Scientist: The target is the ribonuclease P protein component from a Bacteroidota bacterium: MRQTFRKEERLKSGRVIKMLFSHGNTFLLHPFRVNWISSAGESKYPARVLVGVSKKNIKKASERNHLKRLCREAYRKNKYLLYDYLEGRNINCDFSMIYIGRSKPDYTTVEKKIILLLKRLISELDLQPAENKTL

The starting nanobody, numbered sequentially along its chain, is: QVQLVESGGGLVQPGGRLRLSCAASGFTSSIVAMQWYRQSPGTERELVAAITRLGRYTDYGDSVKGRFTISRDNAKTTVYLEMNSLKPEDTATYYCSALTLSGQYWGRGTQVTVSS

A model of the two together, with the target as the first chain:
Amino acid sequence: MRQTFRKEERLKSGRVIKMLFSHGNTFLLHPFRVNWISSAGESKYPARVLVGVSKKNIKKASERNHLKRLCREAYRKNKYLLYDYLEGRNINCDFSMIYIGRSKPDYTTVEKKIILLLKRLISELDLQPAENKTL
Amino acid sequence: QVQLVESGGGLVQPGGRLRLSCAASGFTSSIVAMQWYRQSPGTERELVAAITRLGRYTDYGDSVKGRFTISRDNAKTTVYLEMNSLKPEDTATYYCSALTLSGQYWGRGTQVTVSS
């Protein structure tokens, strides 16, 4: 395993996770559901992400863990699309990507969808003025 | 058209050092990040280091953190990888990559061999 996805880039705070799911913005880009919140930029890493796989749709823990690994690798390679945008706006973003599909996609399919997801997230963020954030 | 040209690879003894360079040209879209990947025979290509367009964010693979440093020139058209305290397990083909909104682009690679 290659670890370029630091603990500081993972969303782990229970309070922030609850805020994300109760008050965050949301969109669907099948097979991912995304929740996100932006804030003023002060942290070492501009984004924190929660990667999840629906236990309802993928029952075996080993399969969920493999899919999380694929998602994390795809994110690790492509997160700089989001980082460049956040760097330019001097903002931070906390978000989740939850896999809600029933199939077990290959890496290439996961990566294509995560690239699209990141571009969609940038679009969503771009609708918010730099000085005025909408919740 | 689009070109990524690596240089600086070679044969070096364990504990040695190398500096890789990658010159980017011909891009019509903004490069959002420059990256170094490496691949040994029989393995998957792995991310070694990355730097964002403005240089505020850098990242490293765990196996190279503290030994390798990525940097950019003032014009932001060339990226460097300083490789110190080289080990036999660092032997690989090293690829420069440019990430843009329109796609990811790759150089041809440069061989680094660390051998006693």

Colleague: All the structures and outcomes here are computed predictions, and real binding may differ.

Scientist: What does L101V, in the binder's CDR3, do?

Colleague: The variant is predicted to bind far worse than the starting design. L101 makes a backbone hydrogen bond to the target's K119, whereas with valine the binder has no reliable placement. Valine has the same backbone, so its shorter reach or its branching near the main chain may be responsible.

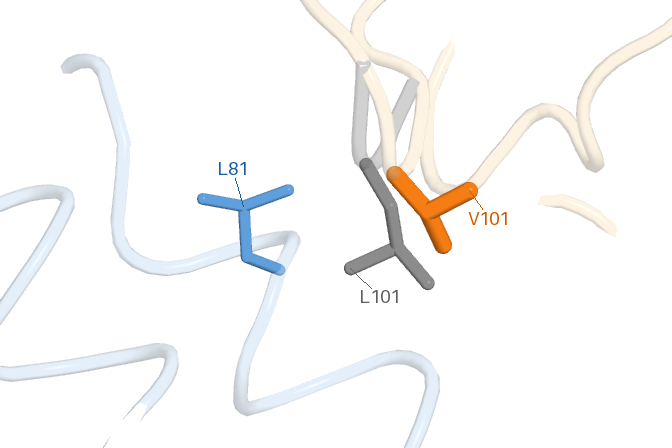
L101V on the earlier pose beside target L81, with the old side chain gray, the new one orange and target residues blue. Only one of the repeated predictions is pictured each time, with dashes for its possible hydrogen bonds; the text counts only contacts that most of the models share.

Scientist: And A33V, in CDR1?

Colleague: Computed binding goes down sharply. A33 rests against the target's Y80, and with valine the model cannot settle on a complex. There may be no room for the extra methyl groups.

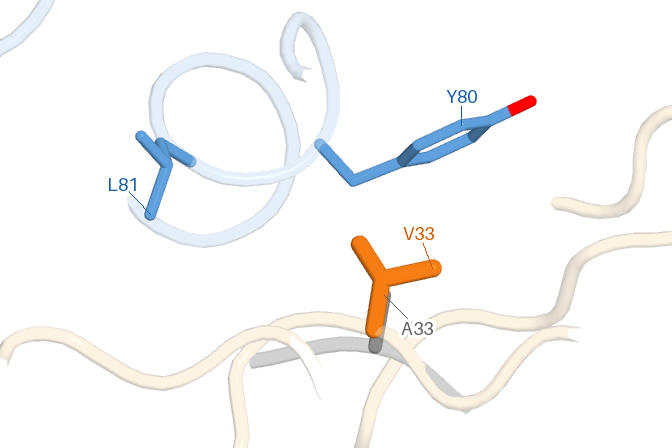
A33V laid onto the earlier pose, near target Y80 and L81.

Scientist: What about S102A, in CDR3?

Colleague: It ranks about level with the parent, which stays in place. Neither serine nor alanine keeps a contact with the target, so the hydroxyl seems to matter little.

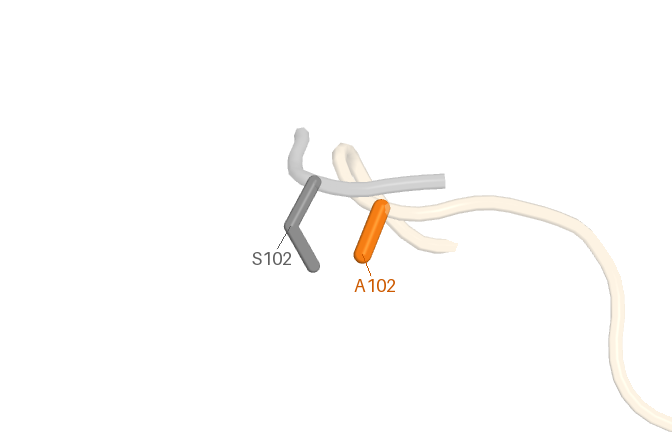
S102A, with no target residue close enough to be drawn.

Scientist: How does D59W, in CDR2, fare?

Colleague: It is expected to be a weaker binder. The aspartate forms salt bridges with the target's R6 and K79 and a hydrogen bond to its Y80, despite lying near the like-charged E9. Tryptophan only leans on Y80, and the binder sits differently. Aromatic packing apparently cannot make up for the lost charge pairing.

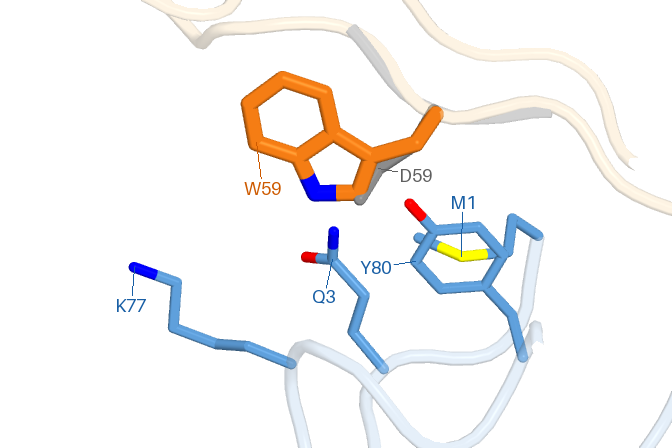
D59W with the old binder laid onto the new pose, near target M1, Q3, K77 and Y80.

Scientist: What happens with T52K, in the same loop?

Colleague: That variant scores far below the parent. T52 hydrogen-bonds to the target's E87, and with lysine no convincing arrangement emerges. Opposite charges might seem a good match, but lysine is probably too long for a place where a short hydroxyl already reaches the glutamate.

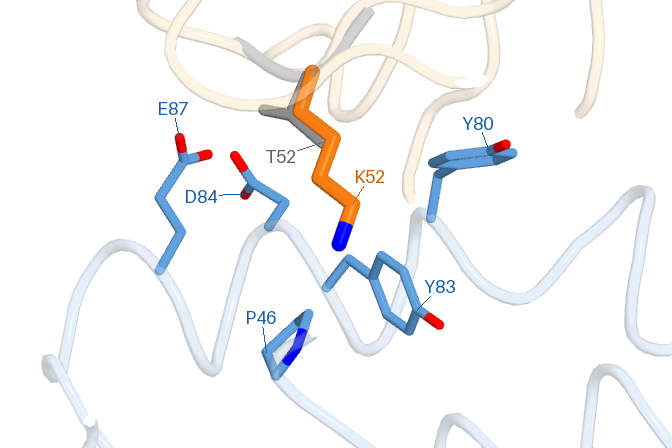
T52K laid onto the earlier pose, among target P46, Y80, Y83, D84 and E87.

Scientist: Suppose S29F in CDR1 and R56K in CDR2 come together?

Colleague: The pair is predicted to bind better and becomes the parent. Position 29 has no lasting target contact before or after. K56 does what arginine did, lying against the target's E87, bonding to it through the backbone and hydrogen-bonding to the target's N90.

The differences appear nearby. The binder's A33 gains a backbone hydrogen bond to the target's D84, and its R53 gains backbone bonds to D84 and E87. Meanwhile R53 loses its salt bridge with D84, V32 eases away from D84, and A33 leaves the target's Y80. The loops may be seated better, but neither replacement can be credited alone.

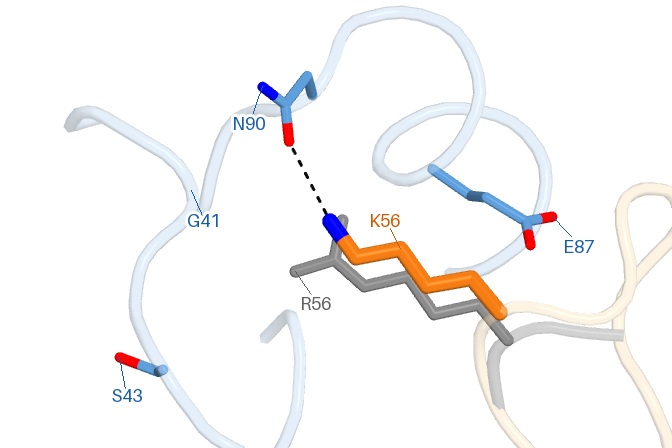
R56K near target G41, S43, E87 and N90.

Scientist: On that parent, what does A33K do?

Colleague: It ranks far worse. A33 now bonds through its backbone to the target's D84, and lysine leaves the binding position uncertain, even with that acid nearby. Valine and lysine differ in chemistry but are both larger than alanine, which suggests a size limit.

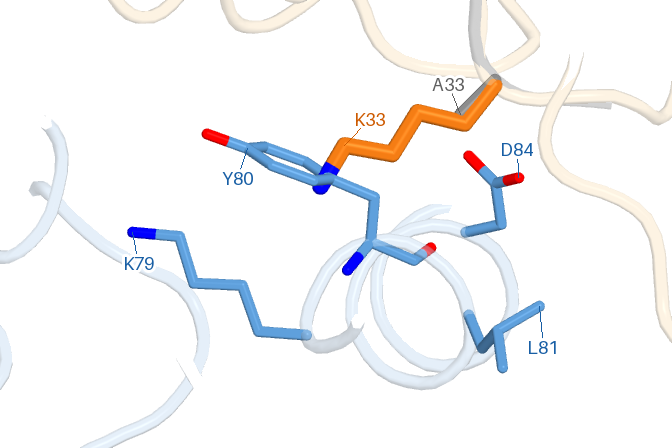
A33K laid onto the earlier pose, near target K79, Y80, L81 and D84.

Scientist: And T100S, in CDR3?

Colleague: Computed binding goes up, so the replacement is carried forward. Threonine and serine both only graze the target's L81. Elsewhere, the binder's Q35 gains a hydrogen bond to the backbone of the target's K77. Removing a methyl group may let the surfaces settle together, though that link is indirect.

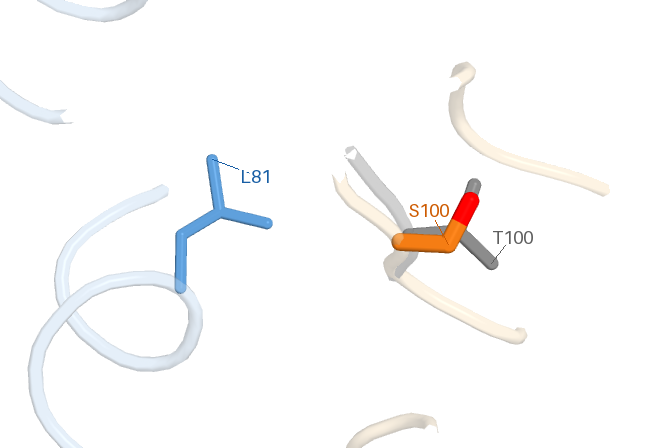
T100S beside target L81.

Scientist: What comes of Y57M with D59Y, both in CDR2?

Colleague: This variant is expected to be a much weaker binder. In the parent, Y57 lies against the target's K44, Y45, P46 and E87, while D59 pairs with the target's R6 and K79 and touches its Y80. With both replaced, the model finds no dependable fit. Losing the acid echoes D59W, but losing the ring at 57 could matter too.

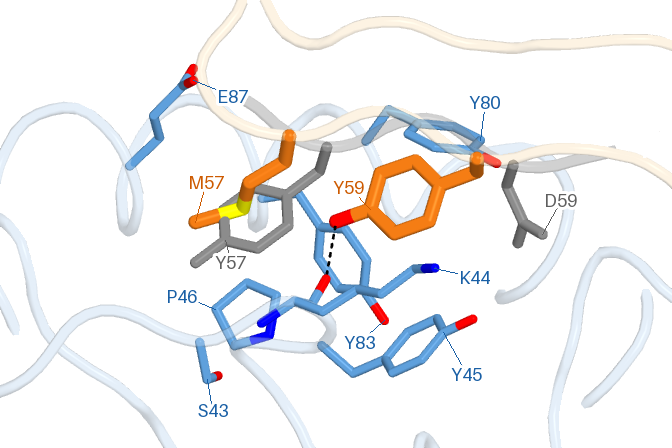
Y57M and D59Y near target S43, K44, Y45, P46, Y80, Y83 and E87.

Scientist: How about V32A, in CDR1?

Colleague: It scores above the parent and takes its place. Either side chain merely brushes the target's D84, and the binder's R53 actually loses a hydrogen bond to that residue's backbone. The contacts do not explain the gain.

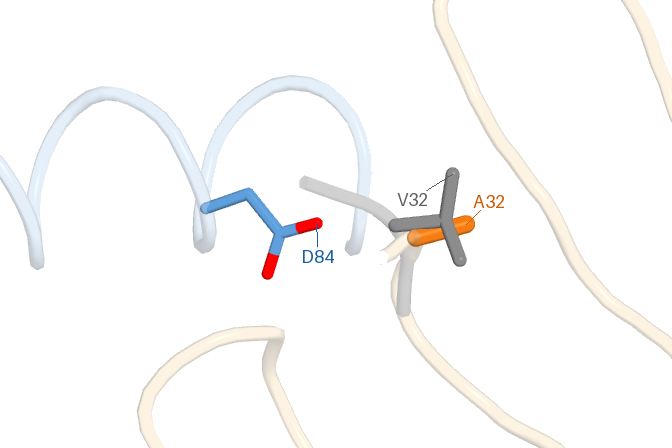
V32A beside target D84.

Scientist: What if L54Q in CDR2 is combined with L101F in CDR3?

Colleague: The combination is predicted to bind far worse. Q54 keeps leucine's packing and backbone hydrogen bond with the target's E87. F101 keeps the backbone bond and packing with the target's K119, but trades contact with the target's L81 for I122. Those modest changes do not readily account for so large a drop, and either replacement could be responsible.

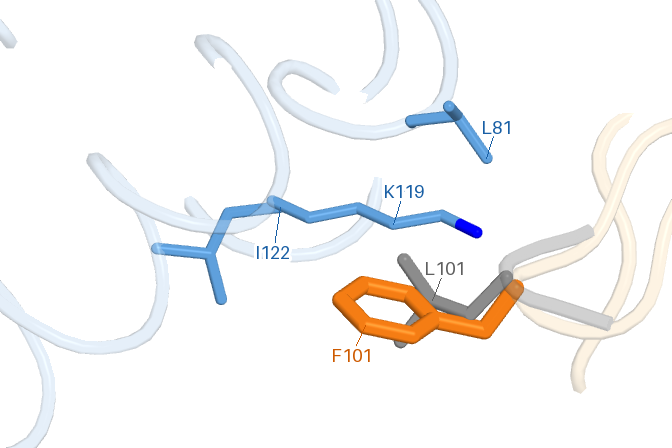
L101F near target L81, K119 and I122.

Scientist: And L54D by itself?

Colleague: Computed binding goes down steeply. L54 lies against the target's E87 and bonds to it through the backbone, while the aspartate variant has no trustworthy placement. It would put a negative charge beside that glutamate and remove a nonpolar surface, and both plausibly hurt.

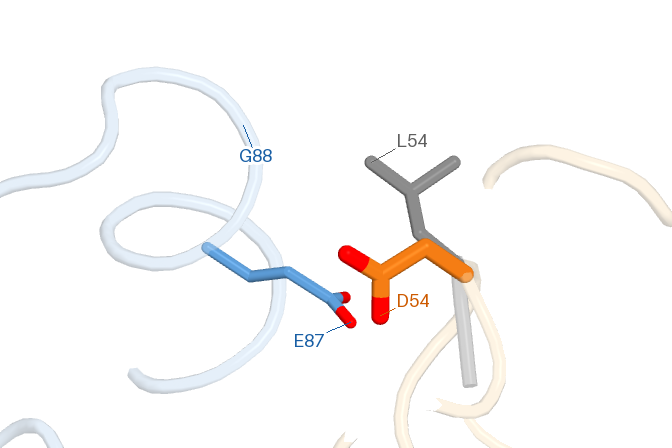
L54D laid onto the earlier pose, near target E87 and G88.

Scientist: What does R53K, next door, do?

Colleague: It scores about the same as the parent and is not carried forward. Lysine keeps arginine's packing and backbone hydrogen bond with the target's D84, so either long, basic side chain seems to serve. The binder's framework residues Y60 and D62 lose their backbone bond and salt bridge, respectively, with the target's R6, at no clear predicted cost.

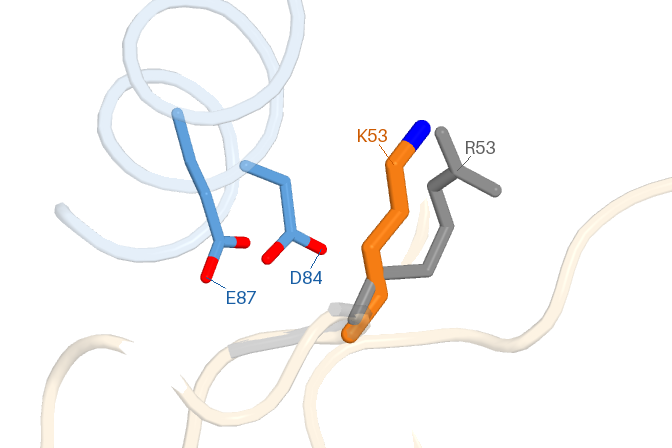
R53K near target D84 and E87.

Scientist: How does M34R, in CDR1, turn out?

Colleague: It ranks worse. Neither side chain holds a contact with the target, but the neighbouring Q35 loses its hydrogen bond to the backbone of the target's K77. This position usually faces a nanobody's core, so a charge there may disturb the support for the binding surface.

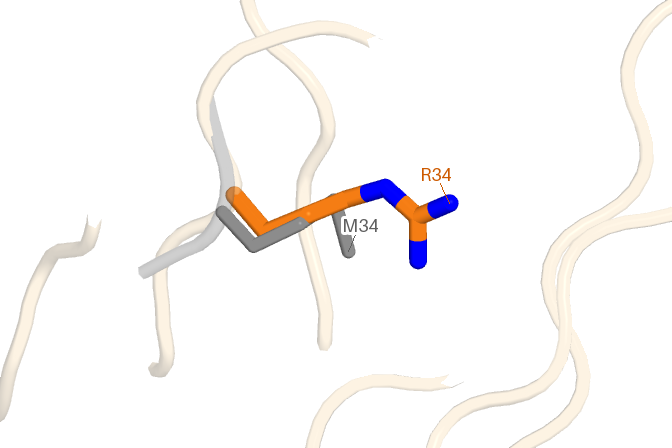
M34R, with no target residue near enough to be shown.

Scientist: And Y57S, in CDR2?

Colleague: It is expected to be a far weaker binder. The tyrosine rests on the target's Y45, P46 and E87. Serine instead hydrogen-bonds to E87 and to the backbone of the target's K44, and the binder's T52 gains packing with E87. However, the binder's L54, G55 and K56 all lose their backbone bonds to that glutamate. The ring probably both covers the target surface and holds the loop around E87.

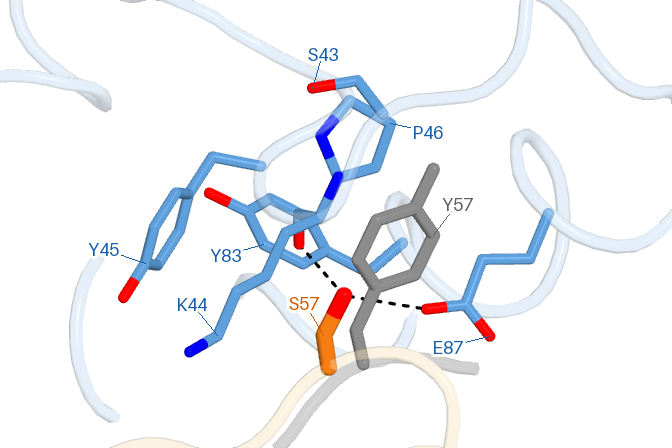
Y57S among target S43, K44, Y45, P46, Y83 and E87.

Scientist: Which design comes out best overall?

Colleague: The one carrying S29F, V32A, R56K and T100S. It is predicted to bind far better than the start, and its interface is modelled with confidence.

Its sequence is: QVQLVESGGGLVQPGGRLRLSCAASGFTFSIAAMQWYRQSPGTERELVAAITRLGKYTDYGDSVKGRFTISRDNAKTTVYLEMNSLKPEDTATYYCSALSLSGQYWGRGTQVTVSS

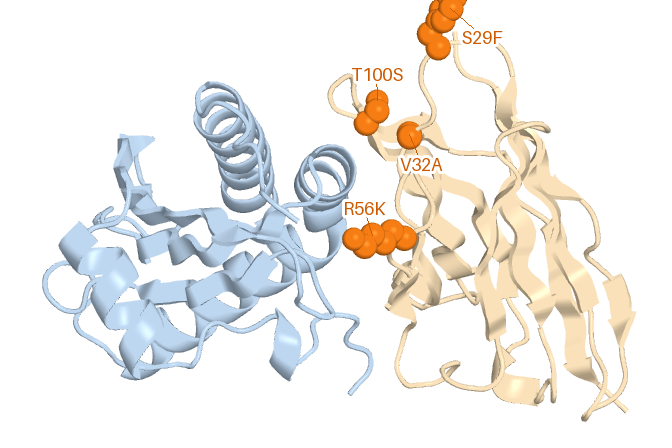
The final complex, with the target pale blue, the binder pale orange and side chains that differ from the start as orange spheres.

Scientist: So what does this target want from a binder?

Colleague: The predictions favor a CDR2 that cradles the target's E87, using the short hydroxyl side chain of T52 and the backbone of residues 54 to 56. They favor leucine at 54, an aromatic ring at 57 against the target's Y45 and P46, and an acid at 59 facing the target's R6 and K79. The target's D84 takes backbone bonds from binder positions 33 and 53, with alanine preferred at 33 and either arginine or lysine at 53.

Around that centre, the binder's A50 meets the target's Y80, and its Q35 reaches the backbone of the target's K77. The CDR3 leucines at 99 and 101 cover the target's L81, with L101 also holding the target's K119. Smaller side chains are favored at binder positions 32 and 100, and the best design has F29 and K56, whose separate effects are unknown.

The predictions argue against extra bulk at binder position 33, an acid at 54, serine at 57, large aromatics at 59, valine at 101 and arginine at 34. They also disfavor lysine at 33 or 52, so a nearby target acid is not reason enough to add a positive charge.